# Nanobody swaps at the surface of a Desulfovibrio TIGR04076 protein

An aspartate in a charged stretch of helix marked the site on the target, a TIGR04076 family protein from an unclassified Desulfovibrio. The binder was a nanobody. All structures and changes in binding described here were computed, and none was measured.

Target sequence: MDKKGCSGAPKRHPLKMTVVKLTRAEEMFPELPEGCIENFEHVCPRFKLGQTFHIDENGNCREDFPCAWAWNDNYAVITTMQAGGHFCQKRAGVQYTCCTDGLRPVVFKVEWFDDTDLPATEAKEGK

Starting nanobody: EVQLVESGGGTVQPGGSLRLSCEVSGTIYRIFVAGWDRQAPGKQRELVATISRSGYLNYADSVKGRFAISRDKDKNTVYLEMNNLKPEDTAVYYCDVIASSRPGQDGYASWGQGTQVTVSS

Modelled complex:
């Protein structure tokens, strides 16, 4: 139940963001477009398949995210879902998105966490 | 450039334990994530466990509750404690990081040569 009047902001959802596909350039283009450098990486080297990012209720994750462009590309999706937004015909709390690399985009799944399913964290620094 | 050296592999009985270590060296500004993958003969490499810079832990379902990833930030060392080992855990285990060498640089994946873990039945 939302608060009334000028009360505080609604609860923000923490998010889980998972790399669900590392595309290959050959999937996007049967023949590589003009201008590609000779030794470019056909699969993005900045993410691992299955890599997972936790975005806490305050939106903190940027320090863990290895690609500034992919972060910026997805920031609107992230902030909308944290506020409870719903994009399309898919169920609430799930969205698929990608970075803007036109040759070999990285595809992410973005999900709400359940209030009871908080991610595991490192107990203490250093041993 | 970043170098990763794994150690601690070996042969154990089912139900046994091993502790893998990975020493990360070279020019490192920031490690965004460190972790362990494994590859059994004839199979695809699979993610086993990761620890993010912020301390978020992620595990493959097959190892949850049995394996524990940790790190020593002062030594740039990553550990994998493996308990209650099963024959299906037999694989080459690779340490990996996604790291940058200077401020503002995006991360780049690096991995070691791997260390063999064998669980004999």
């Amino acid at each position: 139940m939302d608060k009334k009047g000028c009360s505080g902001a609604p609860k923000r959802h923490p998010l889980k963001m998972t790399v669900v596909k590392l595309t290959r350039a050959e999937e996007m283009f049967p023949e590589l477009p003009e201008g590609c450098i000779e030794n470019f990486e056909h699969v993005c080297p900045r993410f691992k398949l299955g890599q997972t990012f936790h975005i806490d209720e305050n939106g903190n994750c940027r320090e863990d995210f290895p690609c500034a462009w992919a972060w910026n590309d997805n920031y609107a999706v992230i902030t909308t879902m944290q506020a409870g937004g719903h994009f399309c015909q898919k169920r609430a709390g799930v969205q698929y998105t990608c970075c803007t690399d036109g040759l070999r985009p990285v595809v992410f799944k973005v999900e709400w966490f359940d209030d009871t399913d908080l991610p595991a964290t490192e107990a203490k620094e250093g041993k | 450039e970043v170098q990763l050296v794994e150690s601690g592999g070996g042969t154990v009985q089912p139900g046994g334990s091993l502790r893998l270590s990975c020493e990360v060296s070279g020019t490192i500004y920031r490690i965004f994530v460190a972790g362990w993958d494994r590859q059994a003969p004839g199979k695809q490499r699979e993610l086993v466990a990761t620890i993010s810079r912020s301390g978020y832990l992620n595990y493959a379902d097959s190892v949850k509750g049995r394996f524990a990833i940790s790190r020593d930030k002062d030594k740039n060392t990553v550990y994998l404690e493996m308990n209650n080992l099963k024959p299906e855990d037999t694989a080459v285990y690779y340490c990996d990081v996604i790291a940058s060498s200077r401020p503002g640089q995006d991360g780049y994946a690096s991995w070691g040569q791997g260390t063999q873990v064998t669980v004999s039945s």

Numbering runs sequentially along each chain, without an antibody scheme. The aspartate, target D64, initially met CDR1 and CDR2. CDR2 also reached the target's tail around E122, while CDR3 lay along target P45 to K48 and P66.

## The CDR2 and CDR3 faces

The mutant carrying I51→R, I98→Y and D106→W was predicted to bind far less tightly than the starting design. Binder I51 had rested against target E122, I98 against R46, F47, K48 and P66, and D106 against R46, P66 and C67. The larger side chains may not have fitted, but the mutant could not be placed reliably.

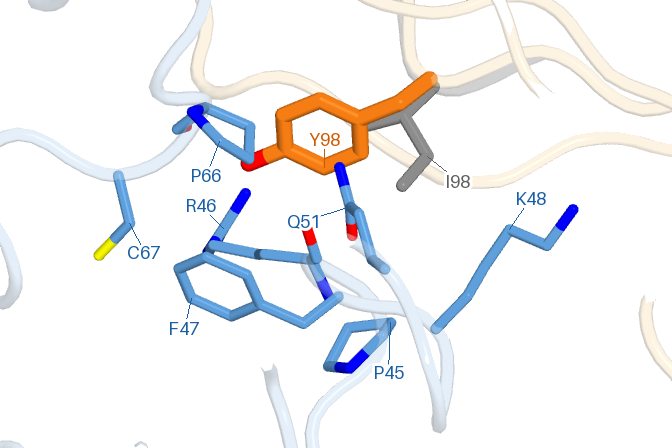
I98→Y overlaid on the earlier pose near target F47 and P66, with the old side chain gray, the new one orange and target residues blue. Dashes in these pictures mark polar contacts in a single prediction; the discussion ignores those that don't recur across predictions.

With S54→R, Y108→R and A109→I, predicted binding improved, and all three swaps were kept. Binder S54 had hydrogen-bonded to target D64, whereas arginine formed a salt bridge there and reached the backbone of target H54 and N60. R108 replaced a hydrogen bond to target E41 with a salt bridge, and I109 added packing against target P45 and K48. Pairing arginines with acids probably helped, although the pose also shifted, moving binder I51 and G55 from target E122 to E125.

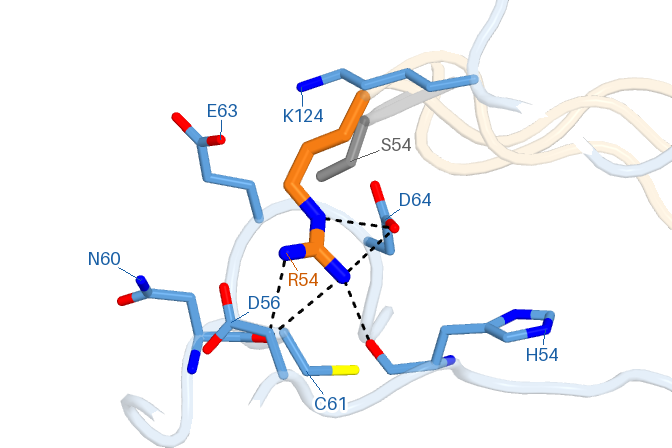
S54→R beside target H54, N60 and D64.

The F32→L, I51→V and G55→L mutant bound worse in the model than the best design so far. In CDR1, F32 had covered target D64, F65 and P66, but the smaller leucine reached only P66. Binder positions 51 and 55 both lost target E125.

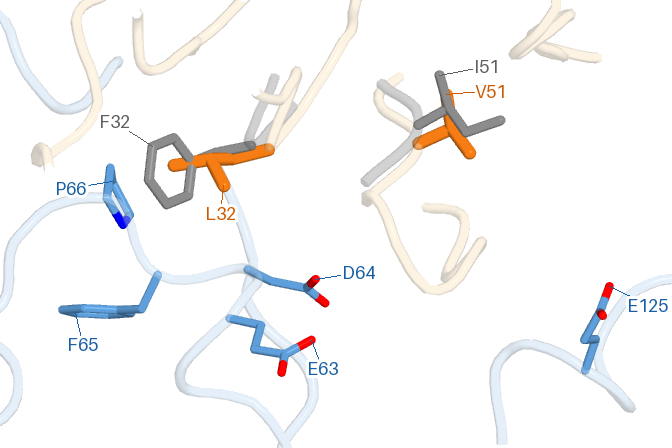
F32→L and I51→V with target D64, F65, P66 and E125.

Under Y56→Q, Y59→N and G107→I, predicted affinity fell. Binder Q56 held target H54 but lost K124, and N59 left target T121. G107 had used its backbone to hydrogen-bond with target R46 and P66. Isoleucine merely touched them in a shifted pose, suggesting that a branched side chain hindered the backbone's approach.

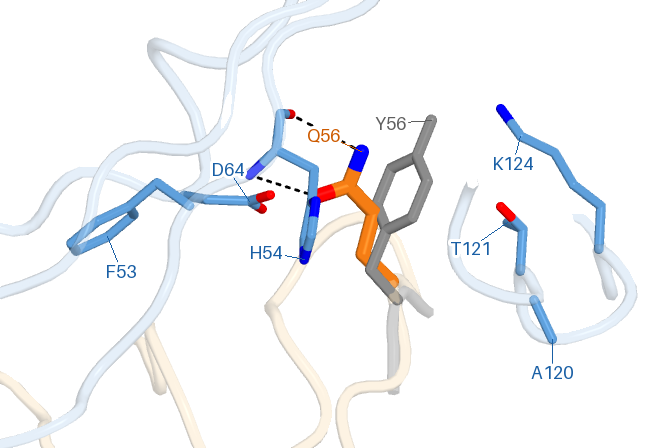
Y56→Q near target H54 and K124.

## Around target D64 and E41

Introducing R54→S, L57→A and R108→E gave a predicted loss of binding. Binder S54 still hydrogen-bonded to target D64 but lacked the arginine's charge and reach, and A57 barely met the tail that leucine had lain against. E108 lost the salt bridge to target E41 and probably repelled it.

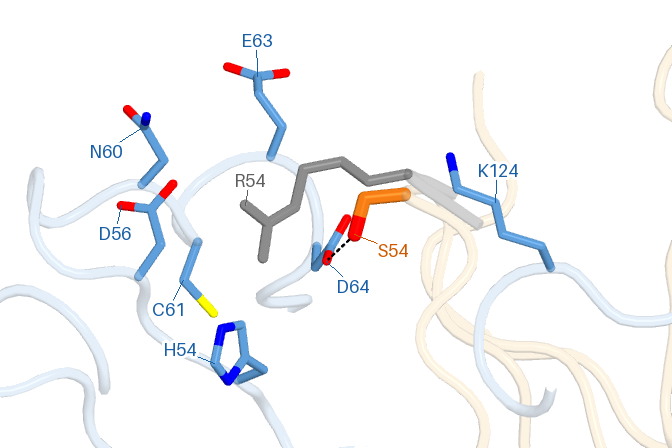
R54→S with target H54, N60 and D64.

The F32→A, R54→L and G107→S mutant was expected to bind more weakly than the best design so far. Binder A32 made no lasting contact, L54 touched only target R62 and E63, and S107 traded the bonds to target R46 and P66 for one to P45. The pose shifted, and binder S52 also let go of target D64.

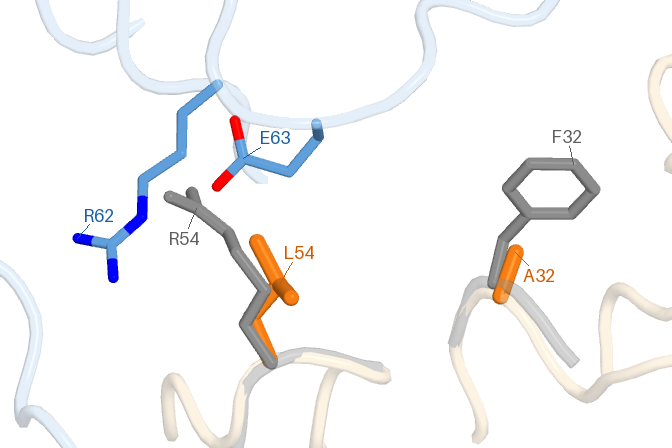
R54→L and F32→A near target R62 and E63, with the old binder overlaid on the new pose.

The complex formed with R54→L and D96→Q was predicted to be less tight. Here binder L54 stayed against target C61, E63 and D64, and Q96 against target K48, but both salt bridges disappeared. Proximity apparently did not make up for the lost charge pairs.

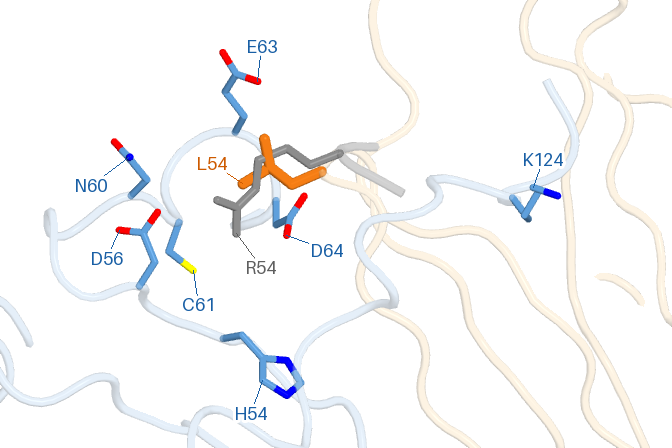
R54→L alongside target C61, E63 and D64.

## From the target's tail to the P66 patch

With L57→N, Y59→L and I98→H, computed binding deteriorated sharply, and no dependable pose emerged. Binder L57 and Y59 had lain along the target's tail, and I98 against target R46, F47 and P66. Polar side chains at 57 and 98 may have suited that packing poorly.

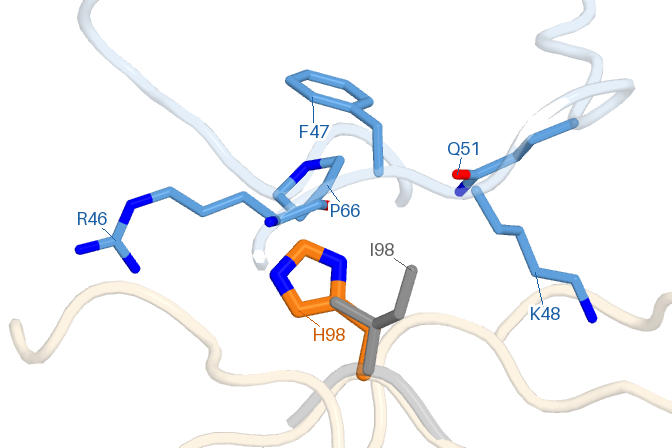
I98→H overlaid on the earlier pose near target F47 and P66.

The S52→F, G55→L and D96→L mutant bound far worse in the model, and its placement was uncertain. The original residues had supplied a hydrogen bond to target D64, a backbone bond to E125 and a salt bridge to K48. Hydrophobic replacements plausibly crowded these charged groups or left them unpaired.

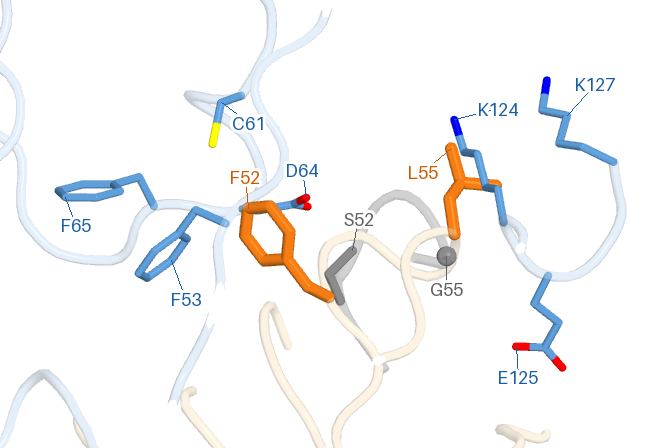
S52→F and G55→L overlaid on the earlier pose near target D64 and E125.

Under D106→I, G107→N and I109→L, predicted affinity dropped steeply. These CDR3 positions had hydrogen-bonded to target A68, R46, P66 and P45, largely through backbone atoms. Such pairing depends on loop shape, which the swaps may have disturbed, though the model gave no trustworthy pose to inspect.

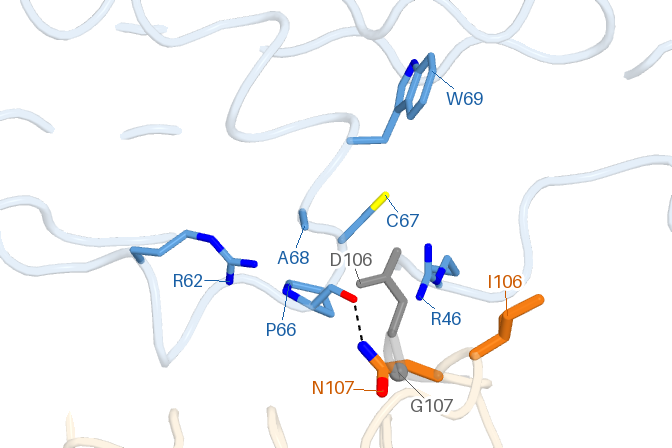
D106→I and G107→N near target R46, P66 and A68.

Taking on R53→S, R54→S and R108→E cost the binder predicted affinity. Both serines kept backbone bonds to target D64, but the salt bridges from binder 54 to D64 and from 108 to target E41 were lost. Again, these acidic sites appeared to prefer positive partners.

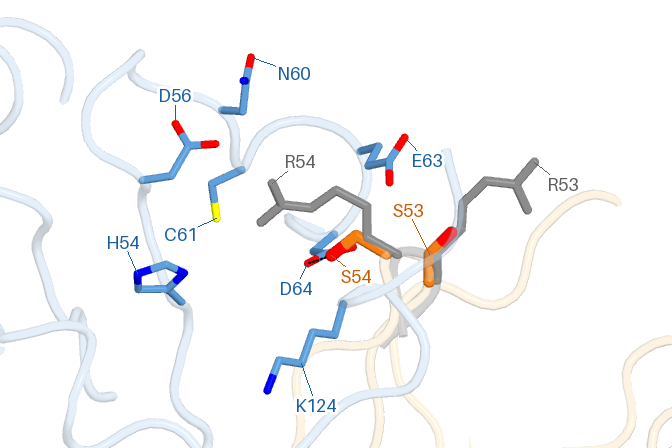
R54→S and R53→S beside target E63 and D64.

## CDR1 and the neighboring loops

The R30→K and V33→N mutant was expected to bind more tightly than the best design so far, and both swaps were carried forward. Binder R30 had by then no stable contact, and lysine only grazed target E63. N33 brushed target K48 as well as Q51, and binder Y56 gained target L118. These slight contacts did not explain the gain.

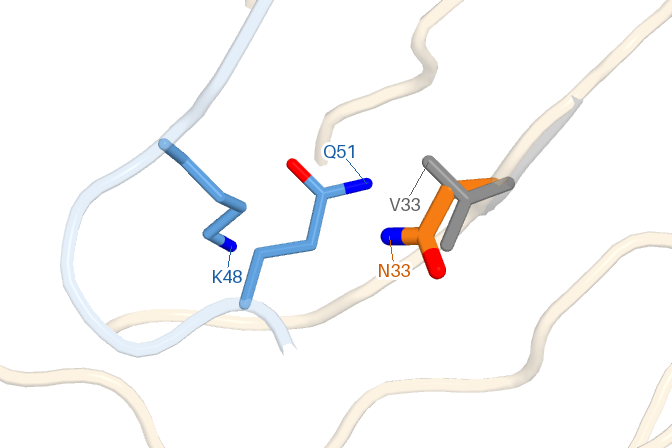
V33→N near target K48 and Q51.

The complex with R54→Y, Y56→N and G107→W was predicted to be far weaker, with no reliable arrangement. The swaps removed the charge facing target D64 and the ring against target H54, L118 and P119. They also put bulk where the binder's backbone had met target R46 and P66.

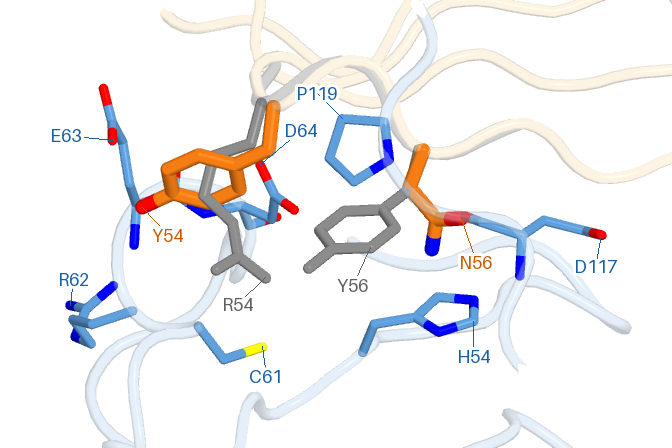
R54→Y and Y56→N overlaid on the earlier pose near target H54, D64 and P119.

With F32→Y and S52→N, predicted binding held about steady, and neither swap was kept. Binder Y32 covered target D64, F65 and P66 as phenylalanine had. N52 gave up target D64 but hydrogen-bonded to target T52 and H54, perhaps an even exchange.

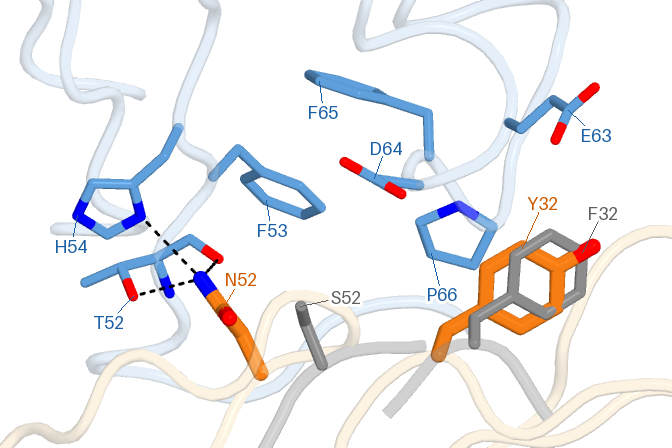
F32→Y and S52→N with target T52, H54, D64 and P66.

The S52→K and D106→W mutant bound far worse in the model and could not be positioned with confidence. Lysine might have paired with target D64, but it was much longer than the serine it replaced. Tryptophan removed the carboxylate beside target R46 and A68. Crowding at either site was possible.

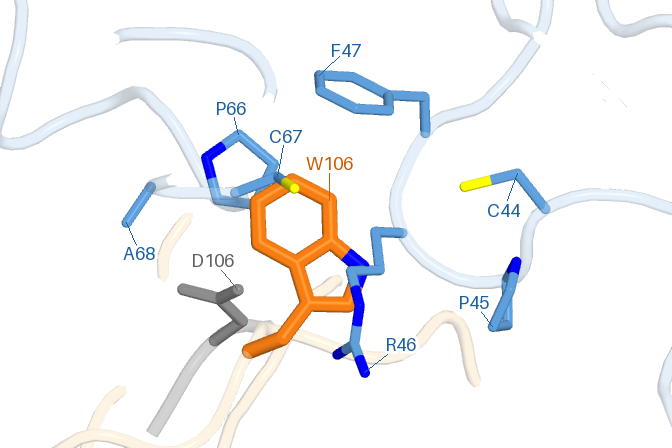
D106→W overlaid on the earlier pose near target R46, P66 and A68.

## Target Q51, K48 and E122

Under N33→T, A34→S and A99→S, predicted affinity rose, and the swaps were retained. Binder T33 turned a glancing contact into a hydrogen bond with target Q51, while neither serine made steady contact. Binder I51 and G55 engaged target E122 again, and I98 lost target R46 and F47. The new bond at 33 may have contributed but was not tested alone.

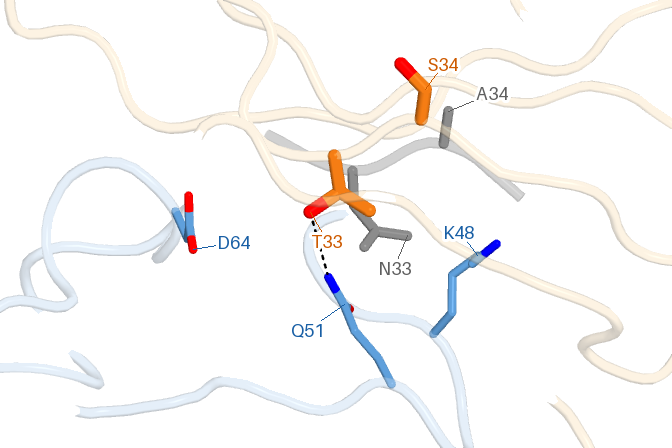
N33→T and A34→S with target K48, Q51 and D64.

Adding G55→R and D96→T left predicted binding essentially unchanged, so both were dropped. Binder R55 replaced a backbone bond to target E122 with a salt bridge, while T96 replaced the salt bridge to target K48 with a hydrogen bond. The effects may have cancelled.

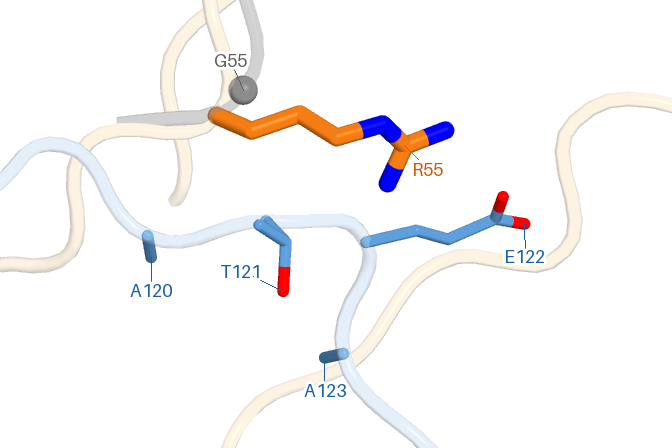
G55→R beside target E122.

The T33→Q, S34→A and I109→V mutant was expected to bind more weakly than the best design so far. Binder Q33 kept the bond to target Q51 and added one to target T52, while position 34 remained out of contact. The shorter V109 kept its backbone bond but lost packing against target P45 and K48. That loss, along with binder I51 and G55 leaving target E122, may have outweighed the added bond.

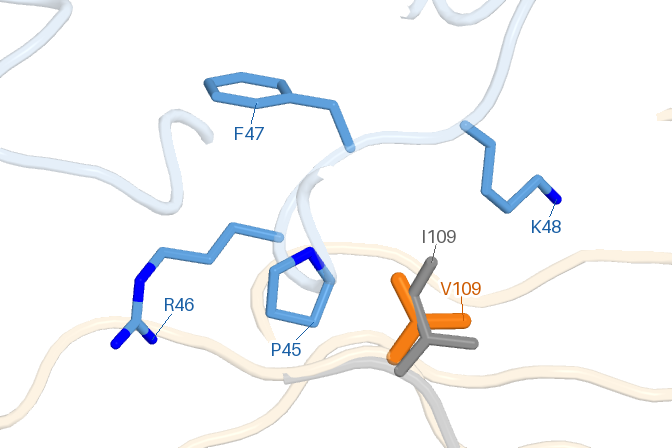
I109→V along target P45, R46, F47 and K48.

## The interface as a whole

The best design overall carried R30→K, V33→T, A34→S, S54→R, A99→S, Y108→R and A109→I. It was predicted to bind far better than the starting nanobody, with a confidently modelled interface.

Final nanobody: EVQLVESGGGTVQPGGSLRLSCEVSGTIYKIFTSGWDRQAPGKQRELVATISRRGYLNYADSVKGRFAISRDKDKNTVYLEMNNLKPEDTAVYYCDVISSSRPGQDGRISWGQGTQVTVSS

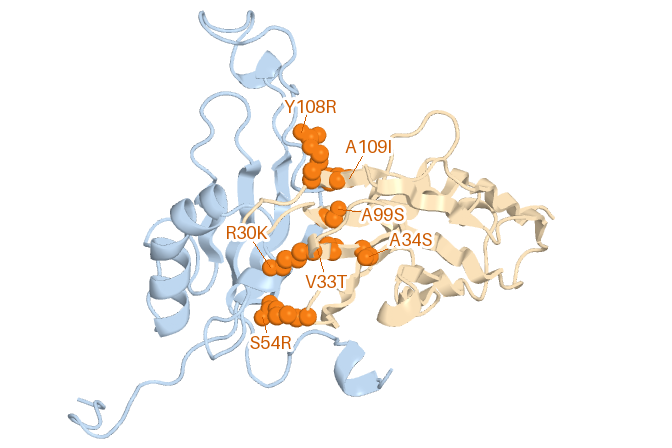
The final complex, with the target pale blue, the binder pale orange and side chains that differ from the start as orange spheres.

Every mutant combined several swaps, so preferences at single positions remain inferences. The predictions favored arginines at binder 54 and 108, facing target D64 and E41, and a polar partner such as D96 for target K48. They favored an aromatic ring at 32 over target D64 to P66, threonine at 33 for target Q51, and a modest polar side chain at 52. The preferred packing residues were Y56 and L57 along the target's tail, I98 on target P66, and I109 along target P45 to K48.

The predictions also favored leaving binder D106 and G107 intact, preserving their hydrogen bonds around target R46, P66 and A68. Changes to avoid, on this evidence, were bulky side chains at 52, 106 or 107, rings at 98, an acid at 108, and loss of the positive charge at 54.